# Mutations in a minibinder against the DjlA N-terminal domain-containing protein

The binder covers a mixed surface on its target, the co-chaperone DjlA N-terminal domain-containing protein from Alteromonadaceae. Part of this surface is a largely hydrophobic helix at the target's N-terminus, and the rest consists of loops and helices where acidic side chains lie among nonpolar ones.

Target sequence: MLKALKEFLQATLETSSEGELPNVELAATTLLVQLSQSDNQQSNAENAVILRKIKRLFELDDKEAENLFLQAQTQANQAISVFDFTRHVKELDYQLRYQFTEALWKVAYADGVIDPQEEALIRQVSDLIYLSHSDFLKAKMSAQPSA

Starting binder sequence: SRRDRILAEAQALAAQIRALIRNPDLLRRFERYFREFARSDLTDSQKRYYAGRAGLTLAEVERETNAGKYSEADAERLLPLIEAMAEAFKRWFQ

Computed backbone of the complex, before any changes:
Amino acid sequence: MLKALKEFLQATLETSSEGELPNVELAATTLLVQLSQSDNQQSNAENAVILRKIKRLFELDDKEAENLFLQAQTQANQAISVFDFTRHVKELDYQLRYQFTEALWKVAYADGVIDPQEEALIRQVSDLIYLSHSDFLKAKMSAQPSA
Amino acid sequence: SRRDRILAEAQALAAQIRALIRNPDLLRRFERYFREFARSDLTDSQKRYYAGRAGLTLAEVERETNAGKYSEADAERLLPLIEAMAEAFKRWFQ
Repeated sequence: MLKALKEFLQATLETSSEGELPNVELAATTLLVQLSQSDNQQSNAENAVILRKIKRLFELDDKEAENLFLQAQTQANQAISVFDFTRHVKELDYQLRYQFTEALWKVAYADGVIDPQEEALIRQVSDLIYLSHSDFLKAKMSAQPSA
Repeated sequence: SRRDRILAEAQALAAQIRALIRNPDLLRRFERYFREFARSDLTDSQKRYYAGRAGLTLAEVERETNAGKYSEADAERLLPLIEAMAEAFKRWFQ
């Protein structure tokens, strides 16, 4: 890797290796995985939605998205709260925070029906990343399956 | 100001890099992330995120040059531009 590029990435992404994903991408994906686990079941439909959404949100290829998902799964299995992860996501631009909230709703709707625990988690995350209440509801409506 | 001059340099470099990237997915990513970095209404933390993503994209472009996906002449033009862009990003955040 070019010297200046390596130095920049190491300093900026707070990693010791080239190509490691930013902490914000891992944090966002971990929140999506935590949502999929909130009803004590993680389905193939939810996993497919997560993979599709992180690819679009972070412009990843298939291999990058799978690697990110596996790392997020490990981190979600060890986590006790959402606070550590929302801290990173709130640093994103508002448009990305909105798109991320829409992704949370899409995961919740993957089985067709949202349970109250999933909705409560999305509300908590949305509040912690400073999304407006109107945009929280707009993202919910946008994510609903078409009739 | 110092940041205005660095941004102007980075914008000129980005235009030259954009003309040479052959992978359309990497081109689209680089254009998007650099455009976001250049916005005047973002915090330094937000700009660091987008500059980091742009840098990761340029690392993939470098990897493609090393894999022989560019002519030697195009690689010789592109690699110094990537290095200069990384230097500009470093100076922005100093």

All structures and effects on binding described here come from computation, not measurement.

In the starting model, binder helices 3 and 4 lie against the target's Leu2, Ala4, Leu5, Phe8 and Leu9. Helix 2 meets the target's Phe58, Glu59 and Glu64, while the following loop and the start of helix 3 face its Glu91, Leu92 and Asp93. Each design mutates the running best binder, initially the starting sequence, and is compared with it.

## E36F+G55A

E36F+G55A comes out ahead in the prediction and becomes the running best. In binder helix 2, Glu36 sits near the like charge of the target's Asp93, whereas Phe36 rests against the target's Phe58 and Glu59. In helix 3, Gly55 only grazes the target's Leu5 and Leu9, while the methyl group of Ala55 fits against Phe8 and Leu9.

The binder also shifts: its Arg28 gains salt bridges to the target's Asp61 and Glu64, and its Arg29 and Arg32 lose theirs. Relief of repulsion and added nonpolar packing are both plausible causes, but neither mutation is tested alone.

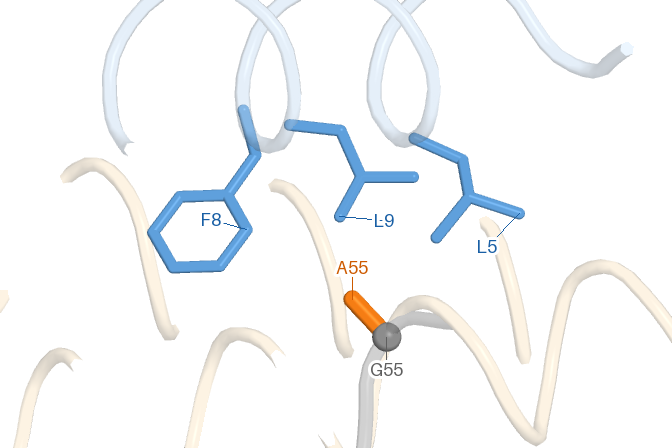
G55A beside target Leu5, Phe8 and Leu9, with the old binder laid onto the new pose, the old side chain gray, the new one orange and target residues blue. Dashes in these pictures mark polar contacts in a single prediction; the text follows the consensus of the predictions, so the two can differ.

## L79F

L79F leaves predicted affinity about the same and is not carried forward. Leu79 in binder helix 4 scarcely reaches the target's Leu2, and the larger Phe79 lies against it. The closer contact brings no evident benefit, perhaps because the binder's Glu62, Ile82 and Glu83 already cover that leucine.

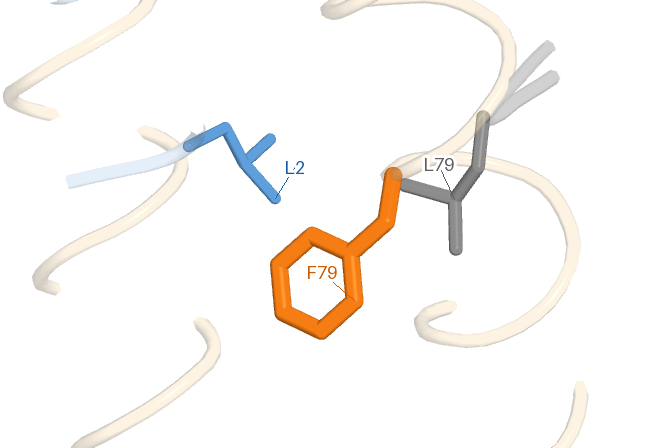
L79F beside target Leu2.

## E83I+A86D

The calculation strongly disfavors E83I+A86D, and the running best stands. In binder helix 4, Glu83 contacts the target's Leu2 and Ala4 and hydrogen-bonds to the Ala4 backbone, while Ala86 nestles against the target's Ala4 and Leu5.

The mutant cannot be placed reliably on the target, so any explanation rests on the old contacts. Isoleucine cannot make a side-chain hydrogen bond, and aspartate would bring a charge into a tight nonpolar site. Either change could be responsible.

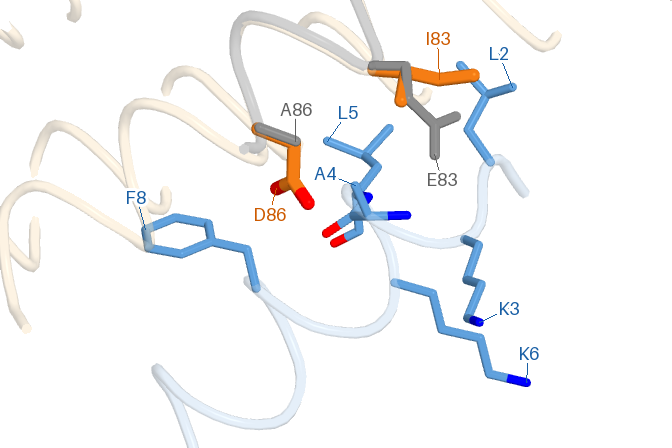
E83I+A86D laid onto the earlier design's pose, near target residues including Leu2, Ala4 and Leu5.

## F89Y

With F89Y, the prediction is essentially unchanged, and the binder keeps Phe89. Either ring at this helix 4 position sits against the target's Phe8, which suggests that the added hydroxyl is tolerated but contributes little. Elsewhere, binder Arg32 and Gln46 lose their packing against the target's Glu59 and Glu91, respectively, at no apparent cost.

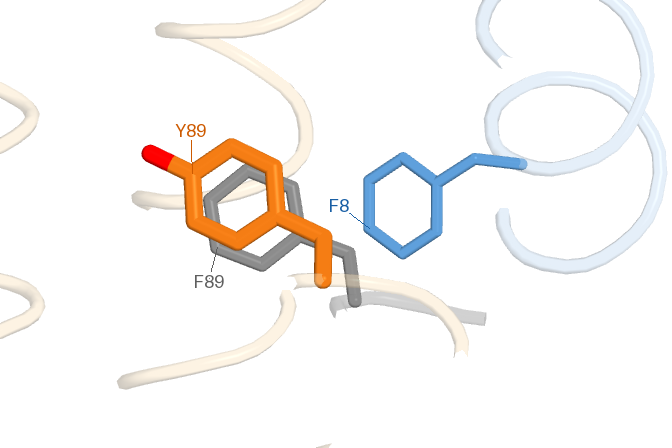
F89Y beside target Phe8.

## S45N+R48F

Predicted affinity is lower for S45N+R48F, and the pair is dropped. At the start of binder helix 3, neither Ser45 nor Asn45 keeps a consistent contact with the target in this pose. Binder Arg48 lies along the target's Thr12 and Thr15 and hydrogen-bonds to Thr12. Phe48 extends the packing to the target's Phe8 and Ala11 but gives up that bond.

The wider nonpolar contact may not repay the lost polar one. Asparagine also suits helices poorly, so the cause remains open.

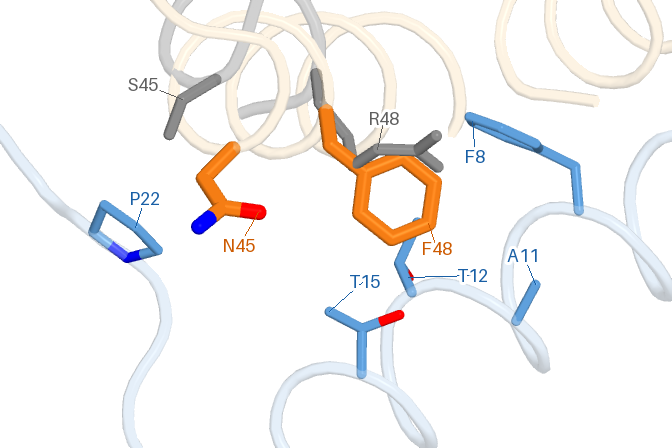
S45N+R48F with target Phe8, Ala11, Thr12, Thr15 and Pro22.

## T43S+S45R

T43S+S45R comes out far ahead in the prediction, and both mutations join the running best. In the binder loop before helix 3, Thr43 leans on the target's Glu91, whereas Ser43 hydrogen-bonds to the target's Asp93 through both backbone and side chain. Arg45 forms a salt bridge with Glu91, where Ser45 has no lasting partner.

Binder Asp41 and Tyr49 also gain hydrogen bonds, to the target's Gln95 and the backbone of its Pro22, respectively, while some packing is lost elsewhere. A long cationic side chain and new hydrogen bonds plausibly suit this acidic patch, although the share due to each mutation is unknown.

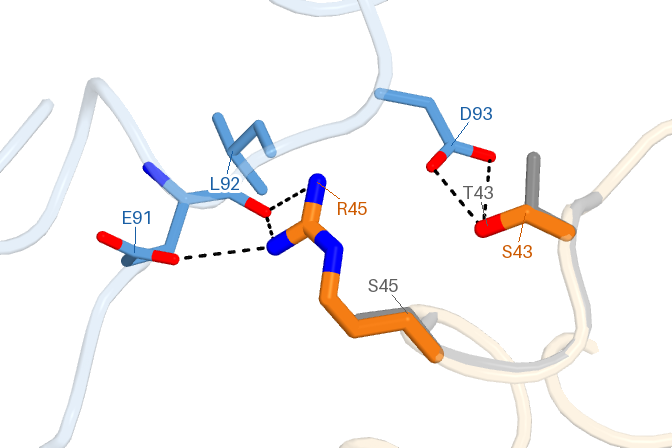
T43S+S45R with target Glu91, Leu92 and Asp93, the old binder laid onto the new pose.

## R48W+G52Y

R48W+G52Y falls far behind in the prediction and is not kept. In binder helix 3, Trp48 preserves the arginine's contacts with the target's Thr12 and Thr15, including the hydrogen bond, and adds Phe8. Gly52 only skims the target, whereas Tyr52 presses against its Leu9, Thr12 and Leu21.

These local gains do not explain the result. Binder Asp41 and Ser43, however, lose their backbone hydrogen bonds to the target's Gln95 and Asp93. One inference is that the bulky rings, one replacing a glycine, disturb how the rest of the binder seats.

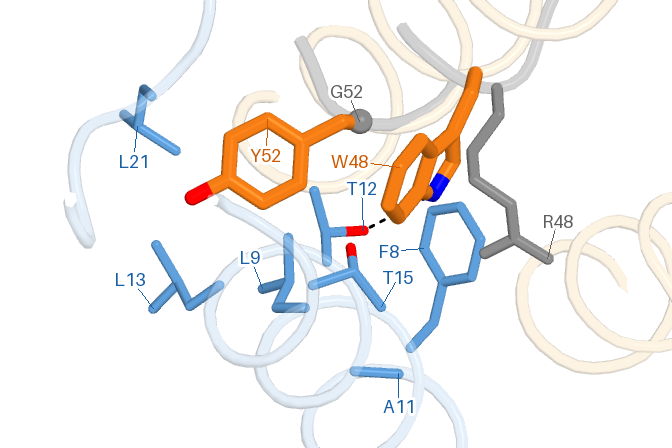
R48W+G52Y among target residues including Phe8, Leu9, Thr12, Thr15 and Leu21.

## Q46I

Q46I is favored by the calculation and enters the running best. Gln46 in binder helix 3 touches the target's Leu92, Asp93 and Leu96 and hydrogen-bonds to the Asp93 backbone. Ile46 instead lies against the target's Val24 and Glu91.

Neighboring contacts rearrange: binder Arg39 gains a salt bridge to the target's Asp93, while the backbone bonds from binder Asp41 and Ser43 to Gln95 and Asp93 disappear. The improvement belongs to this single mutation, probably because a branched nonpolar side chain fits well beside Val24, though the rearrangement may also contribute.

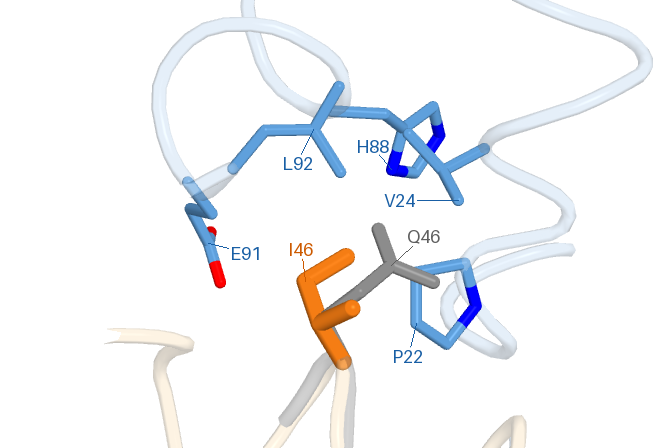
Q46I with target Pro22, Val24, His88, Glu91 and Leu92, the old binder laid onto the new pose.

## R32N+R39L

Predicted affinity is much lower with R32N+R39L, so both arginines stay. Arg32 in binder helix 2 forms salt bridges with the target's Glu25 and Glu64 and hydrogen-bonds to its Phe58 backbone. Arg39 in the binder loop pairs with the target's Asp93 and rests on its Leu96.

The mutant yields no trustworthy model of the complex. Shorter, neutral side chains cannot reproduce these salt bridges, so the loss of charge pairing is a likely cause.

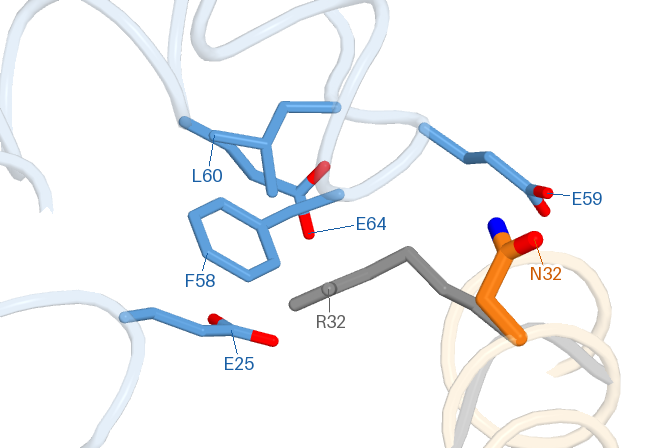
R32N laid onto the earlier design's pose, with target Glu25, Phe58, Glu59, Leu60 and Glu64.

## R45S+E83D

The R45S+E83D design comes out behind in the prediction and is set aside. Binder Arg45 lies against the target's Pro22 and forms a salt bridge with its Glu91, despite the nearby positive charge of target Arg87. Ser45 merely brushes Pro22. In helix 4, Asp83 retains the contacts of Glu83 with the target's Leu2 and Ala4, including the backbone hydrogen bond. The contacts point to the loss of Arg45, without excluding a cost from the shorter acid.

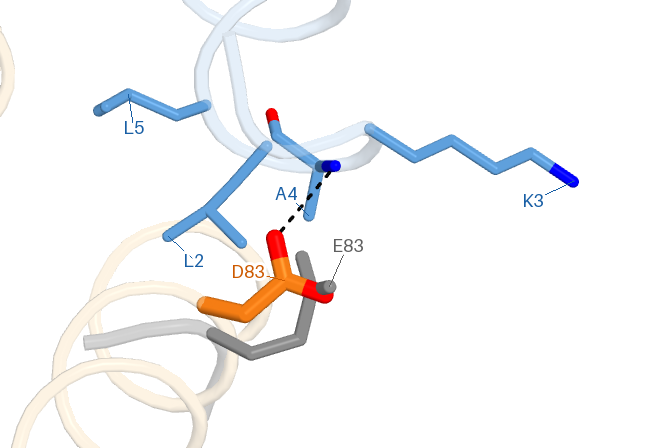
E83D with target Leu2, Lys3, Ala4 and Leu5.

## R32E+R48F

R32E+R48F is heavily disfavored by the calculation, and the running best is unchanged. Binder Glu32 holds none of the contacts that Arg32 makes around the target's Glu25 and Glu64. Binder Phe48 again trades the hydrogen bond to the target's Thr12 for broader packing.

The pose shifts, and binder Arg28 loses its salt bridges to the target's Asp61 and Glu64. Reversing a charge opposite this acidic cluster probably repels helix 2, though Phe48 may add to the penalty.

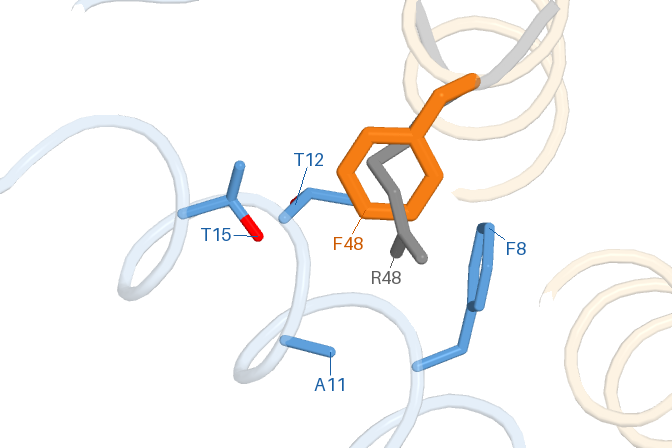
R48F with target Phe8, Ala11, Thr12 and Thr15, the old binder laid onto the new pose.

## R39N

R39N lowers predicted affinity and is not adopted. The binder's loop arginine forms a salt bridge with the target's Asp93 and contacts its Leu96, but Asn39 hardly reaches Asp93. Binder Leu42 also loses contact with that aspartate, and binder Asp41 now sits close to its like charge. This single mutation shows that Arg39 matters in the model, presumably by offering both reach and positive charge.

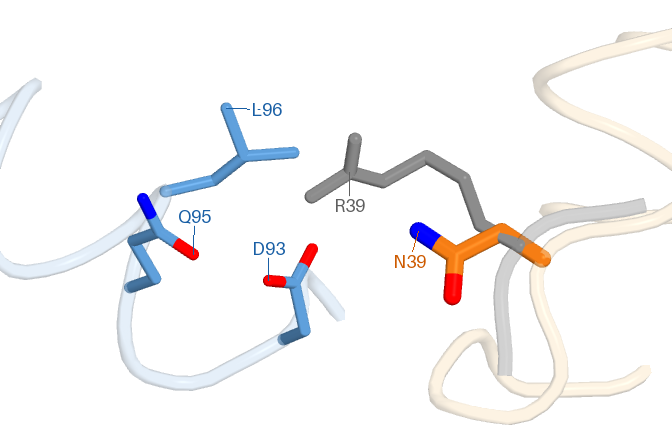
R39N with target Asp93, Gln95 and Leu96.

## E87M

E87M comes out roughly level in the prediction, so Glu87 remains. In binder helix 4, Glu87 contacts the target's Ala4 and lies near the like charge of its Glu7. Met87 removes that charge but makes only glancing contact with Ala4, while binder Glu83 gains hydrogen bonds to the target backbone at Lys3 and Leu5. These changes may cancel, or each may be small.

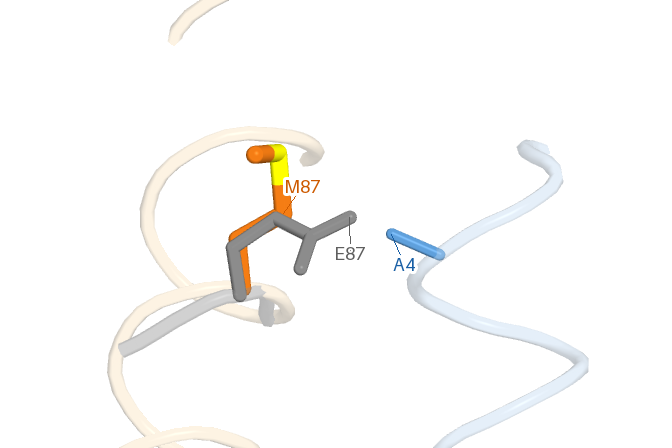
E87M beside target Ala4.

## E62Y

The calculation shows no clear preference for E62Y, which is not carried forward. Glu62 in binder helix 3 touches the target's Met1 and Leu2 and hydrogen-bonds to the Leu2 backbone. Tyr62 keeps only the packing against Leu2. Binder Glu83 again gains bonds to the backbone of the target's Lys3 and Leu5, which may offset the loss.

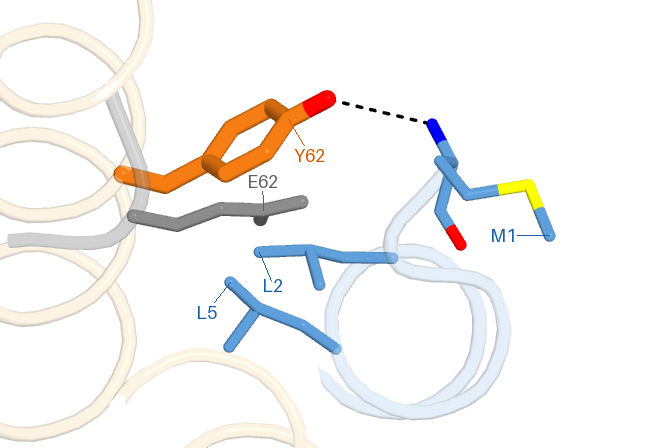
E62Y with target Met1, Leu2 and Leu5.

## R35K+R45M

For R35K+R45M, predicted affinity is lower, and neither mutation is kept. In binder helix 2, Lys35 preserves the salt bridge that Arg35 makes with the target's Glu59. Binder Met45 still lies against the target's Glu91 but loses the salt bridge and the contact with Pro22. Position 45 is thus the likelier source of the decline, suggesting that a long side chain alone is not enough.

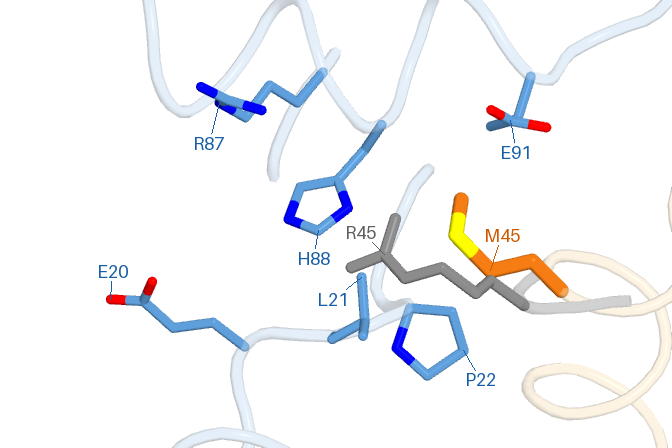
R45M among target residues including Pro22, Arg87, His88 and Glu91.

## R28G+R45I

The calculation disfavors R28G+R45I, leaving the running best in place. Gly28 in binder helix 2 gives up the arginine's salt bridges to the target's Asp61 and Glu64. Binder Ile45, like methionine, touches the target's Glu91 without pairing with its charge. The binder loop also loses contacts, including the hydrogen bond from Ser43 to Glu91. Either missing arginine could account for the result, and glycine may additionally destabilize the helix.

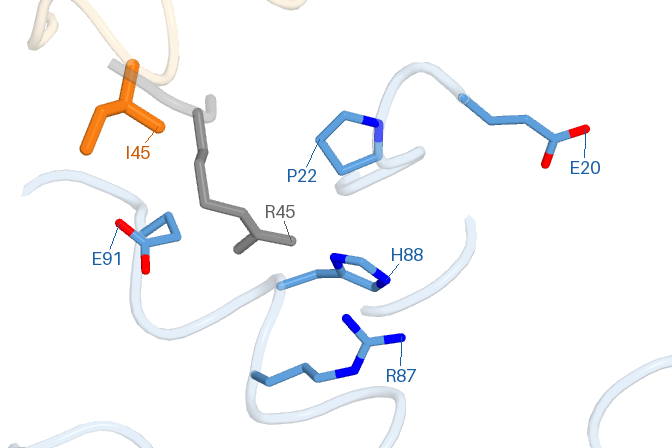
R45I with target Glu20, Pro22, Arg87, His88 and Glu91.

## E36F+T43S+S45R+Q46I+G55A

The best design overall carries E36F+T43S+S45R+Q46I+G55A. It comes out far ahead of the starting binder in the prediction, and its interface is modelled with confidence.

Final binder sequence: SRRDRILAEAQALAAQIRALIRNPDLLRRFERYFRFFARSDLSDRIKRYYAGRAALTLAEVERETNAGKYSEADAERLLPLIEAMAEAFKRWFQ

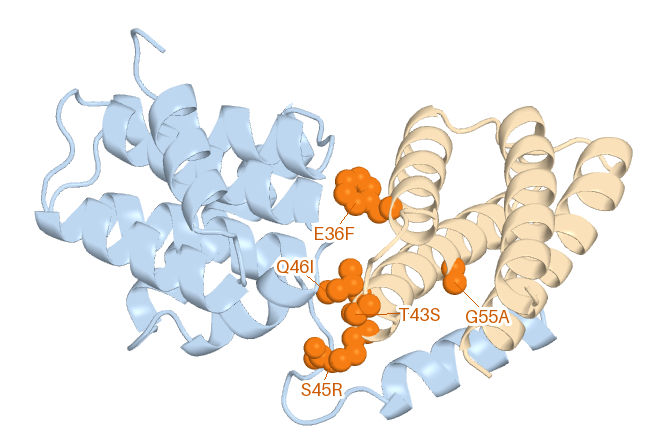
The whole final complex, with the target pale blue, the binder pale orange and the side chains that differ from the start as orange spheres.

## What the target asks of a binder

Opposite the target's acidic residues, the predictions favor long, positively charged side chains. Binder Arg28 and Arg32 engage the cluster of target Glu25, Asp61 and Glu64, while Arg35, Arg39 and Arg45 pair with the target's Glu59, Asp93 and Glu91, respectively. Every design that removes one of these charges falls behind. Only Arg39 is tested alone, but the support for Arg45 recurs across several paired mutations.

The predictions also favor nonpolar side chains sized to their sites: binder Phe36 against target Phe58, Ile46 against target Val24, and a small Ala55 against target Phe8 and Leu9. Of these, only Ile46 is isolated as a cause, and the hydrogen-bonding Ser43 in the loop likewise arrives as part of a pair. Binder Glu83, Ala86, Phe89 and Phe93 hold the target's N-terminal helix through a backbone hydrogen bond and close packing, while the substitutions tried at binder positions 62, 79, 87 and 89 make little difference.

Besides neutralizing or reversing the interface arginines, the changes to avoid, according to the predictions, are isoleucine at binder position 83 combined with aspartate at 86, and large rings at 48 and 52 together. Every design with an aromatic residue in place of Arg48 is disfavored despite broader packing, although each also carries a second mutation.